Mutating a nanobody against an archaeal Roadblock protein

The starting design was a 113-residue nanobody modelled against a Roadblock/LAMTOR2 domain-containing protein from a Candidatus Lokiarchaeota archaeon. It sat across the target's first helix, a nearby strand and the loops following each. The structures were computed and every outcome was inferred from them, with nothing measured.

Target sequence: MSKAEIEPKLAGIMSEIAEVEGIVAFDPKGDVISGQTIGGDDVQKIAKTASDLLPRLTLLGSSIQKGSPREVTIGLTKGYAIIVFGTKYSIMCFVGEDAKTQLGLLSRQIKEIAN

Starting nanobody: EVQLVESGGGVVQPGGSLRLSCVASRITFRYNTMAWYRQTPGNQRDWLATIVSDRKKKYADSVKGRFTVSRDNAKNTVYLQMNSLRPEDTALYYCRDLQTQYWGQGTLVTVSS

Folding the sequences together gives this model.
Amino acid sequence: MSKAEIEPKLAGIMSEIAEVEGIVAFDPKGDVISGQTIGGDDVQKIAKTASDLLPRLTLLGSSIQKGSPREVTIGLTKGYAIIVFGTKYSIMCFVGEDAKTQLGLLSRQIKEIAN
Amino acid sequence: EVQLVESGGGVVQPGGSLRLSCVASRITFRYNTMAWYRQTPGNQRDWLATIVSDRKKKYADSVKGRFTVSRDNAKNTVYLQMNSLRPEDTALYYCRDLQTQYWGQGTLVTVSS
Repeated sequence: MSKAEIEPKLAGIMSEIAEVEGIVAFDPKGDVISGQTIGGDDVQKIAKTASDLLPRLTLLGSSIQKGSPREVTIGLTKGYAIIVFGTKYSIMCFVGEDAKTQLGLLSRQIKEIAN
Repeated sequence: EVQLVESGGGVVQPGGSLRLSCVASRITFRYNTMAWYRQTPGNQRDWLATIVSDRKKKYADSVKGRFTVSRDNAKNTVYLQMNSLRPEDTALYYCRDLQTQYWGQGTLVTVSS
């Protein structure tokens, strides 16, 4: 998908799902394609940090003979993050503590955009 | 290309109020997350408030209870209502489109006797 096609879809998730606190799309080098957060966060730093997980997750997937990573969900002390690794770009979304029940829906919606 | 134009800055006495406006052109404003920042000379721009929708907003601790962000999507405009102004609120105020990362040129607010 082009950047122009991605931006409206990310904005839709950000505006329509109350629990979403940020959503960031980035390329394999960790450079931001599009990103929005509610708290004024440094989206370039977020994207770079998220992209740096990929080599370690790839080693893990290989070590257990399950192939390349497609998705990771991270439980954190104040919330959750989901990262979907696409072939052209990846998408990270993060939510607060009270959004645990929304993670499955968010994962599905993010995967549809990242394809 | 996207343009953001802030207005409404001026000189006001401590305890006074101002309402800043930011008009966006050439974007699909309805879905864009908008934010306000301010900057004093020699310092980085400080985040103040973010608005996604009327029901989805966030404020920096330094302005909670005094500043209110709102938007009018029909006019492609975001507002910052500033109440109970203090001399330390003196700054250049910027709006920012967080989807496109564009900044406005800023509007000056001076709070002094």

Residues were numbered sequentially along each chain, not by an antibody scheme. On the binder, Thr33 in CDR1 and Gln99 in CDR3 hydrogen-bonded to target Gln36 in the strand. CDR2 spanned the helix and loops with Thr50, Val52, Lys56 and Lys58, while framework Trp47 lay against target Gly39 and Gly40. This was the first baseline, the best design so far, in which new mutations were made.

Design 1 was Tyr31Phe/Lys58Val. Tyr31 in CDR1 had grazed target Ala11 and Gln36, and Lys58 had rested on target Ile38 and Gly39. It ranked lower and was dropped. The model could not place it reliably. Valine may have been too short to replace lysine, but the two mutations were not separated.

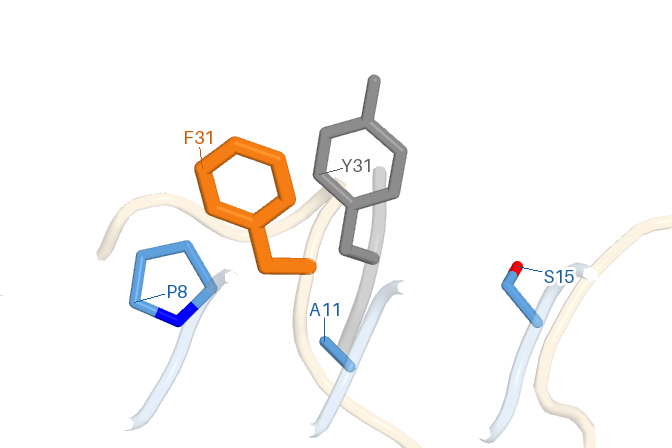
Tyr31Phe near target Pro8, Ala11 and Ser15, with the old side chain gray, the new one orange and target residues blue. In every panel, a dashed line is a polar contact in that particular model; the text goes by what most predictions agree on, which may be fewer bonds.

Design 2 carried Asn32Tyr/Leu98Ser/Gln99His. Asn32 and Leu98 had only brushed the target strand, whereas Gln99 had hydrogen-bonded to the target's Gln36 and Glu7 backbone. This was a better predicted binder and became the baseline. Ser98 lay against target Gln36, Tyr32 and His99 grazed target Glu7, and Thr33 lost its backbone hydrogen bond. These contacts did not explain the gain.

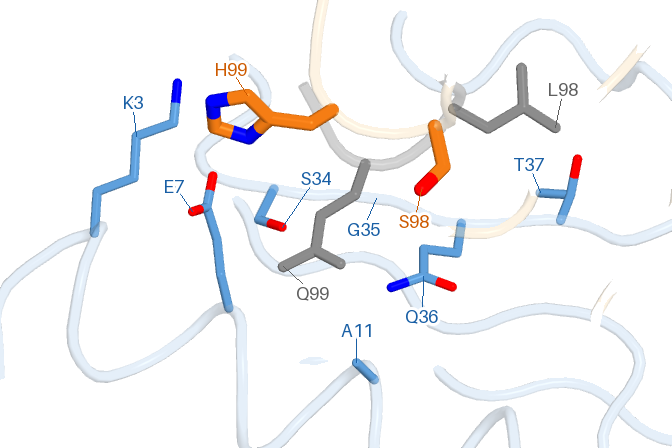
Gln99His and Leu98Ser near target Glu7, Gly35, Gln36 and Thr37.

Design 3 introduced Val52Ser/Lys56Val/His99Lys. Val52 had covered target Met14 and Ser15, Lys56 had hydrogen-bonded to the target backbone at Met14, Ile17 and Val20, and His99 had grazed target Glu7. Predicted affinity was far lower, and no dependable pose emerged. Lysine's amino group can bond to carbonyls exposed at the end of a helix, which valine's side chain cannot, so its loss was a plausible cause.

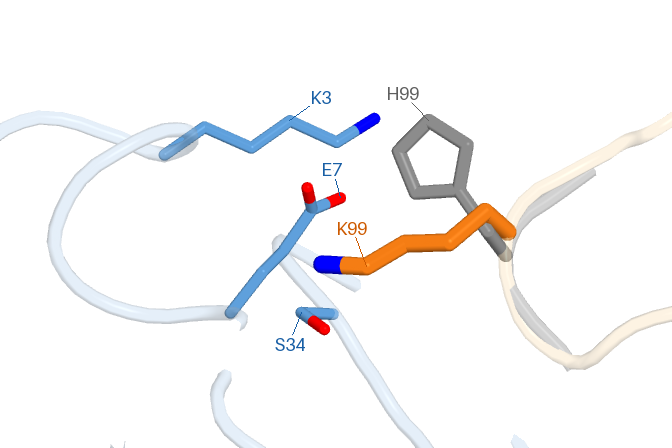
His99Lys, overlaid on the baseline pose, near target Lys3, Glu7 and Ser34.

Design 4 was Thr33Tyr/Lys56Met/Lys58Leu. Thr33 had bonded to target Gln36, Lys56 had capped the helix, and both lysines had touched target Ile38. By the model, it was much less likely to bind, and its position was uncertain. Methionine has roughly lysine's reach but no amino group, and tyrosine may have crowded the strand.

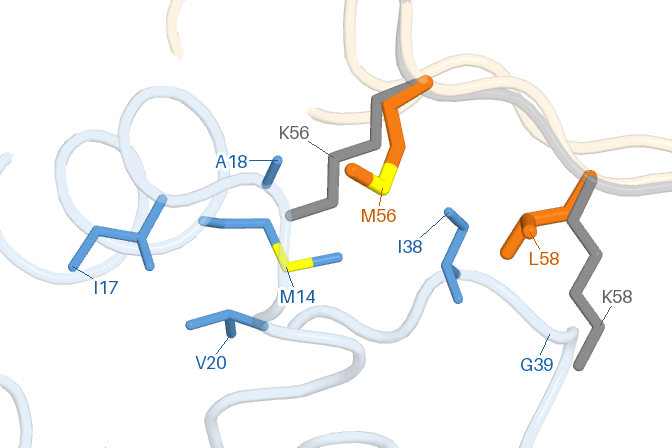
Lys56Met and Lys58Leu, overlaid on the baseline pose, near target Met14, Ile17, Val20 and Ile38.

Design 5 combined Thr33Val/Thr50Glu/Val52Ala. Thr50 had leaned on target Ile38 and hydrogen-bonded to its backbone, while Thr33 had met target Gln36 and Val52 the helix. It ranked far lower, without a settled pose. Removing both hydroxyls, adding a charge beside the loop or shrinking the helix contact could each have contributed.

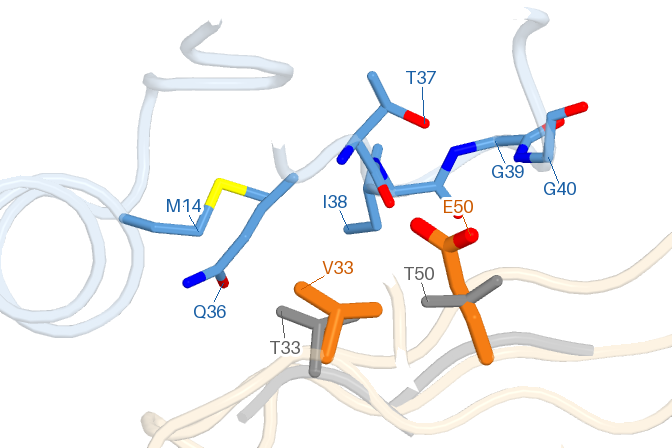
Thr33Val and Thr50Glu, overlaid on the baseline pose, near target Gln36, Thr37 and Ile38.

Design 6 was Tyr31Gln/Tyr32Phe/Thr50Glu. In this baseline, Tyr31 had rested on target Pro8 and bonded through its own backbone to target Gln36. Tyr32 had grazed target Glu7, and Thr50 had held target Ile38. The result was a much poorer predicted binder that could not be placed with confidence. It shared Glu50 with design 5, suggesting that a carboxylate suited this loop poorly.

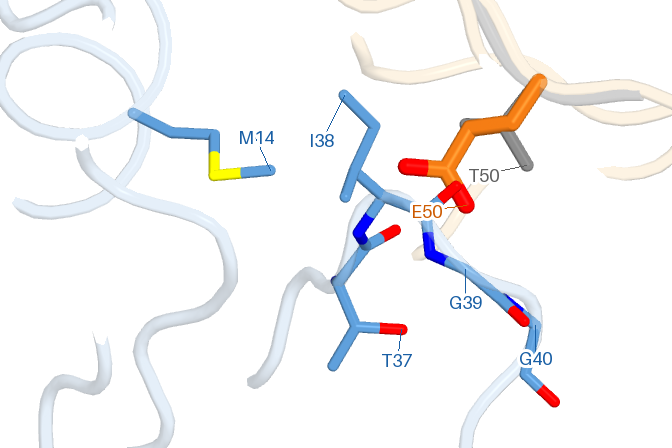
Thr50Glu, overlaid on the baseline pose, near target Met14, Ile38 and Gly39.

Design 7 made Tyr31Ala/Lys58Arg/Ser98Arg, replacing side chains that had touched target Pro8, Ile38 and Gln36, respectively. Predicted affinity was lower. Arg58 kept the contact with target Ile38 and Lys56 added packing against target Met14, but Ala31 had no lasting partner and Arg98 only brushed target Gly35. Lost packing at binder positions 31 and 98 seemed the likelier cost.

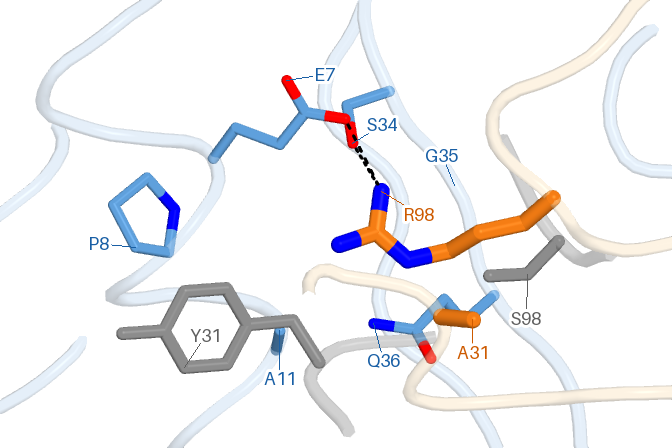
Ser98Arg and Tyr31Ala near target Pro8, Gly35 and Gln36.

Design 8 carried Tyr31Leu/Thr50Ile/Lys58Arg. Tyr31 had sat on target Pro8, and the other two on target Ile38. It ranked far below the baseline, with no trustworthy pose. Isoleucine is branched like threonine but lacks the hydroxyl, so a lost hydrogen bond to the loop may have mattered.

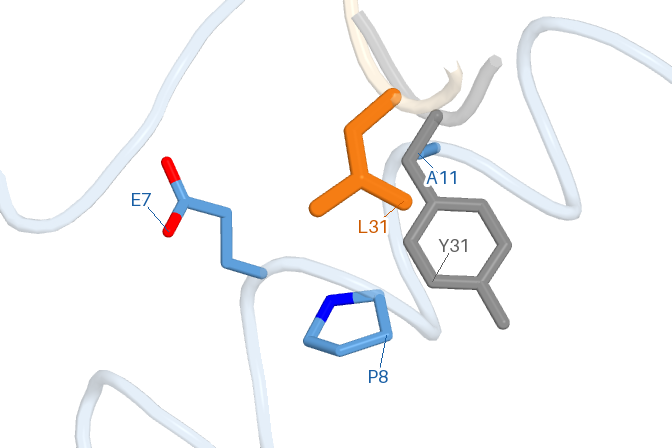
Tyr31Leu near target Glu7, Pro8 and Ala11.

Design 9, Tyr32Lys/His99Asn, changed two residues that had scarcely reached target Glu7. The model found it more likely to bind, and it became the baseline. Lys32 formed a salt bridge with target Glu7, and Asn99 hydrogen-bonded to the backbone of target Gly35. Tyr31 gained contact with target Glu7 but lost its bond to target Gln36. Turning marginal contacts into defined polar ones probably helped, though neither mutation was tested alone.

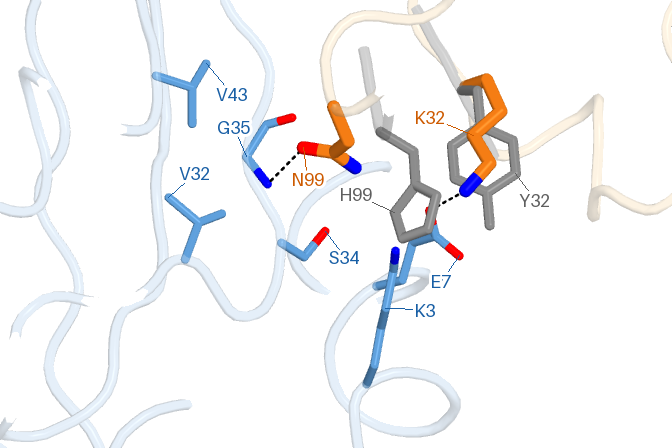
His99Asn and Tyr32Lys near target Lys3, Glu7 and Gly35, with the old binder overlaid on the new pose.

Design 10 was Tyr31Phe/Ser98Asn/Thr100Asp. Tyr31 had covered target Glu7, Pro8 and Ala11, Ser98 had by then bonded to the backbone of target Gly35, and Thr100 had lacked a steady partner. It ranked far higher and became the baseline. Phe31 kept the helix contacts. Asn98 hydrogen-bonded to the target backbone at Thr37 and Ile38 and touched target Gly40. Asp100 formed a salt bridge with target Lys3, although it also approached the like-charged target Glu7.

Elsewhere, binder Arg96 bonded to the backbone of target Gly40 and Asn99 settled against target Gln36, while binder Thr33 and Trp47 lost packing. The new polar contacts from CDR3 plausibly outweighed those losses, but no single mutation could be credited.

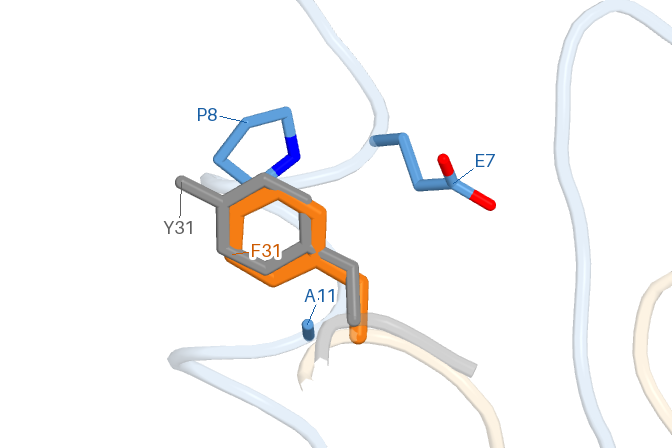
Tyr31Phe near target Glu7, Pro8 and Ala11.

Design 11 introduced Lys32Phe/Thr33Gln. Lys32 had paired with target Glu7 while lying near target Lys3, and Thr33 had bonded to target Gln36. Predicted affinity was much lower, and the pose was unresolved. Phenylalanine could not keep the salt bridge, and glutamine may have been too long for threonine's place.

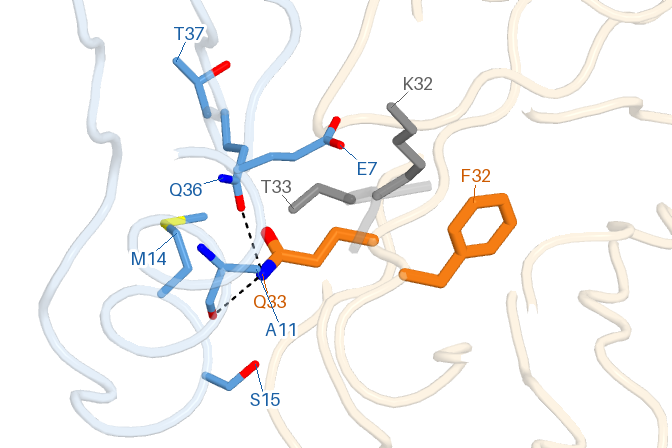
Thr33Gln and Lys32Phe near target Glu7, Met14 and Gln36.

Design 12 was Thr50Leu/Val52Lys/Asp100Asn. Thr50 had bonded to target Ile38, Val52 had covered target Met14 and Ser15, and Asp100 had paired with target Lys3. This was a far poorer predicted binder with no reliable placement. It removed a hydroxyl and a negative charge and put a long cation where a small nonpolar group had fitted, any of which might have hurt.

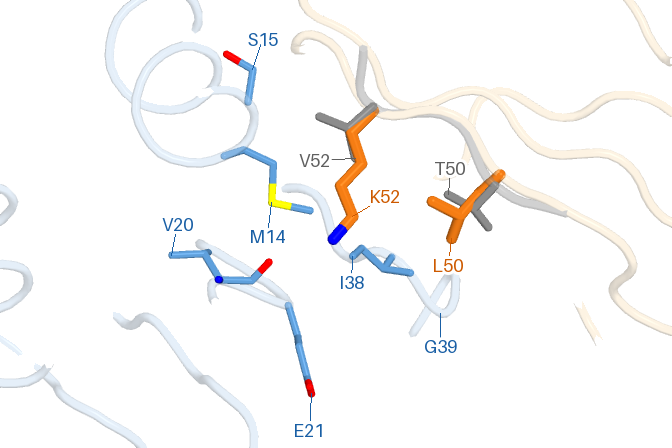
Val52Lys and Thr50Leu, overlaid on the baseline pose, near target Met14, Ser15 and Ile38.

Design 13 carried Thr50Val/Asn99Gln. Thr50 had held the backbone of target Ile38, and Asn99 had rested on target Gln36. It ranked much lower. Val50 still touched target Ile38, but without the hydrogen bond. Gln99 kept its packing and bonded to target Glu7, and the backbones of Phe31 and Thr33 gained bonds to target Gln36. Since valine nearly matches threonine in shape, the missing hydroxyl was a likely cause, though Gln99 could not be cleared.

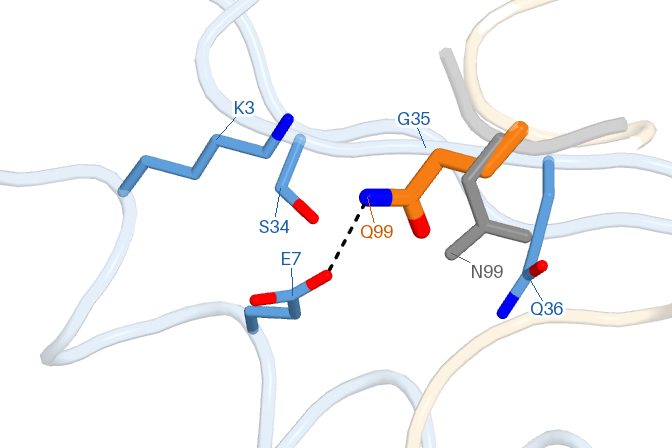
Asn99Gln near target Glu7, Gly35 and Gln36.

Design 14 was Lys56Trp/Asn99Thr. Lys56 had capped the helix and touched target Ala18, and Asn99 had lain on target Gln36. The model judged it far less likely to bind and found no firm pose. A bulky indole probably could not reproduce lysine's backbone bonds, in keeping with designs 3 and 4.

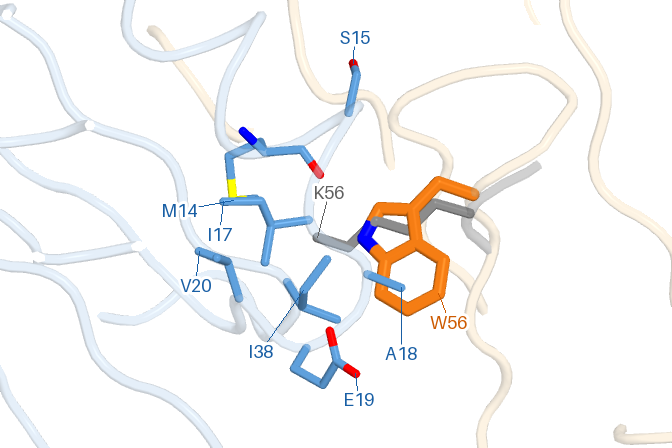
Lys56Trp near target Met14, Ile17, Ala18 and Val20.

Design 15 combined Thr33Leu/Asp54Pro/Gln101Gly. Thr33 had bonded to target Gln36, Asp54 had made no consistent contact, and Gln101 had grazed target Asp42 and Val43. It ranked lower. Leu33 nestled among target Met14, Gln36, Thr37 and Ile38, but Asn98 lost its bond to target Thr37, and neither Pro54 nor Gly101 found a steady partner. Added packing may not have repaid the lost hydrogen bonds, or proline and glycine may have altered the binder's loops.

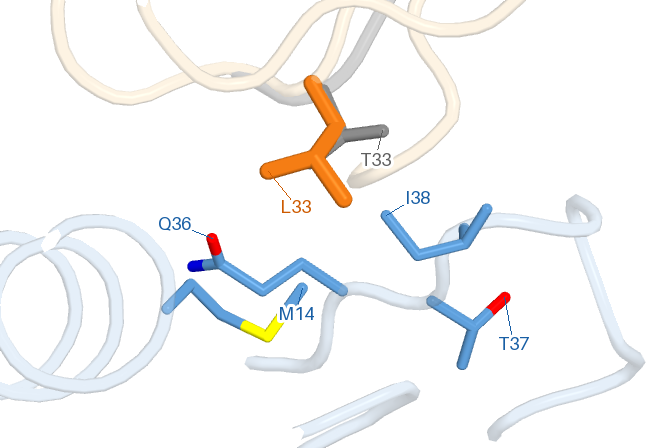
Thr33Leu near target Met14, Gln36, Thr37 and Ile38.

Design 16 was Asn98Pro/Asn99Tyr/Asp100Pro. Asn98 had bonded to target Thr37 and Ile38, Asn99 had touched target Gln36, and Asp100 had paired with target Lys3. Predicted affinity was far lower. Tyr99 reached target Lys3, Val32 and Ile33, bonding to the valine's backbone, and binder Thr33 and Trp47 regained packing. However, the prolines hardly met the target, and Phe31 lost contact with target Glu7 and Pro8. Losing CDR3's earlier hydrogen bonds and salt bridge likely outweighed the gains.

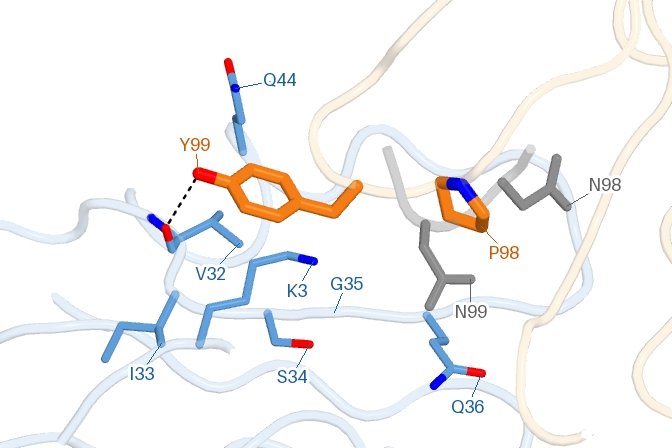
Asn99Tyr and Asn98Pro near target Lys3, Val32, Ile33 and Gly35.

The best overall was design 10, which ranked far higher than the start and had a confidently predicted interface. Relative to the start, it carried Tyr31Phe/Asn32Lys/Leu98Asn/Gln99Asn/Thr100Asp.

Final nanobody: EVQLVESGGGVVQPGGSLRLSCVASRITFRFKTMAWYRQTPGNQRDWLATIVSDRKKKYADSVKGRFTVSRDNAKNTVYLQMNSLRPEDTALYYCRDNNDQYWGQGTLVTVSS

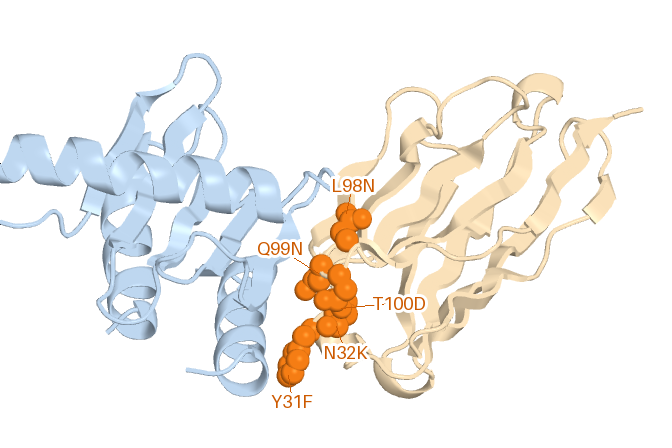
The final complex, with the target pale blue, the binder pale orange and side chains that differ from the start as orange spheres.

Because mutations always came in groups, the preferences at single positions remained inferences. The predictions favored a binder that hydrogen-bonded to the target's exposed backbone, with the amino group of Lys56 at the helix end and the Thr50 hydroxyl, the Asn98 amide and Arg96 along the strand and following loop. They favored small polar residues, Thr33 and Asn99, around target Gln36, and complementary charges, Lys32 and Asp100, opposite target Glu7 and Lys3. Packing came from an aromatic ring at binder position 31 and compact Val52 on the helix, and from long Lys58 over target Ile38. The predictions disfavored designs that replaced binder Thr33, Thr50, Val52 or Lys56, removed the salt bridges, put prolines in CDR3 or traded hydrogen bonds for nonpolar bulk.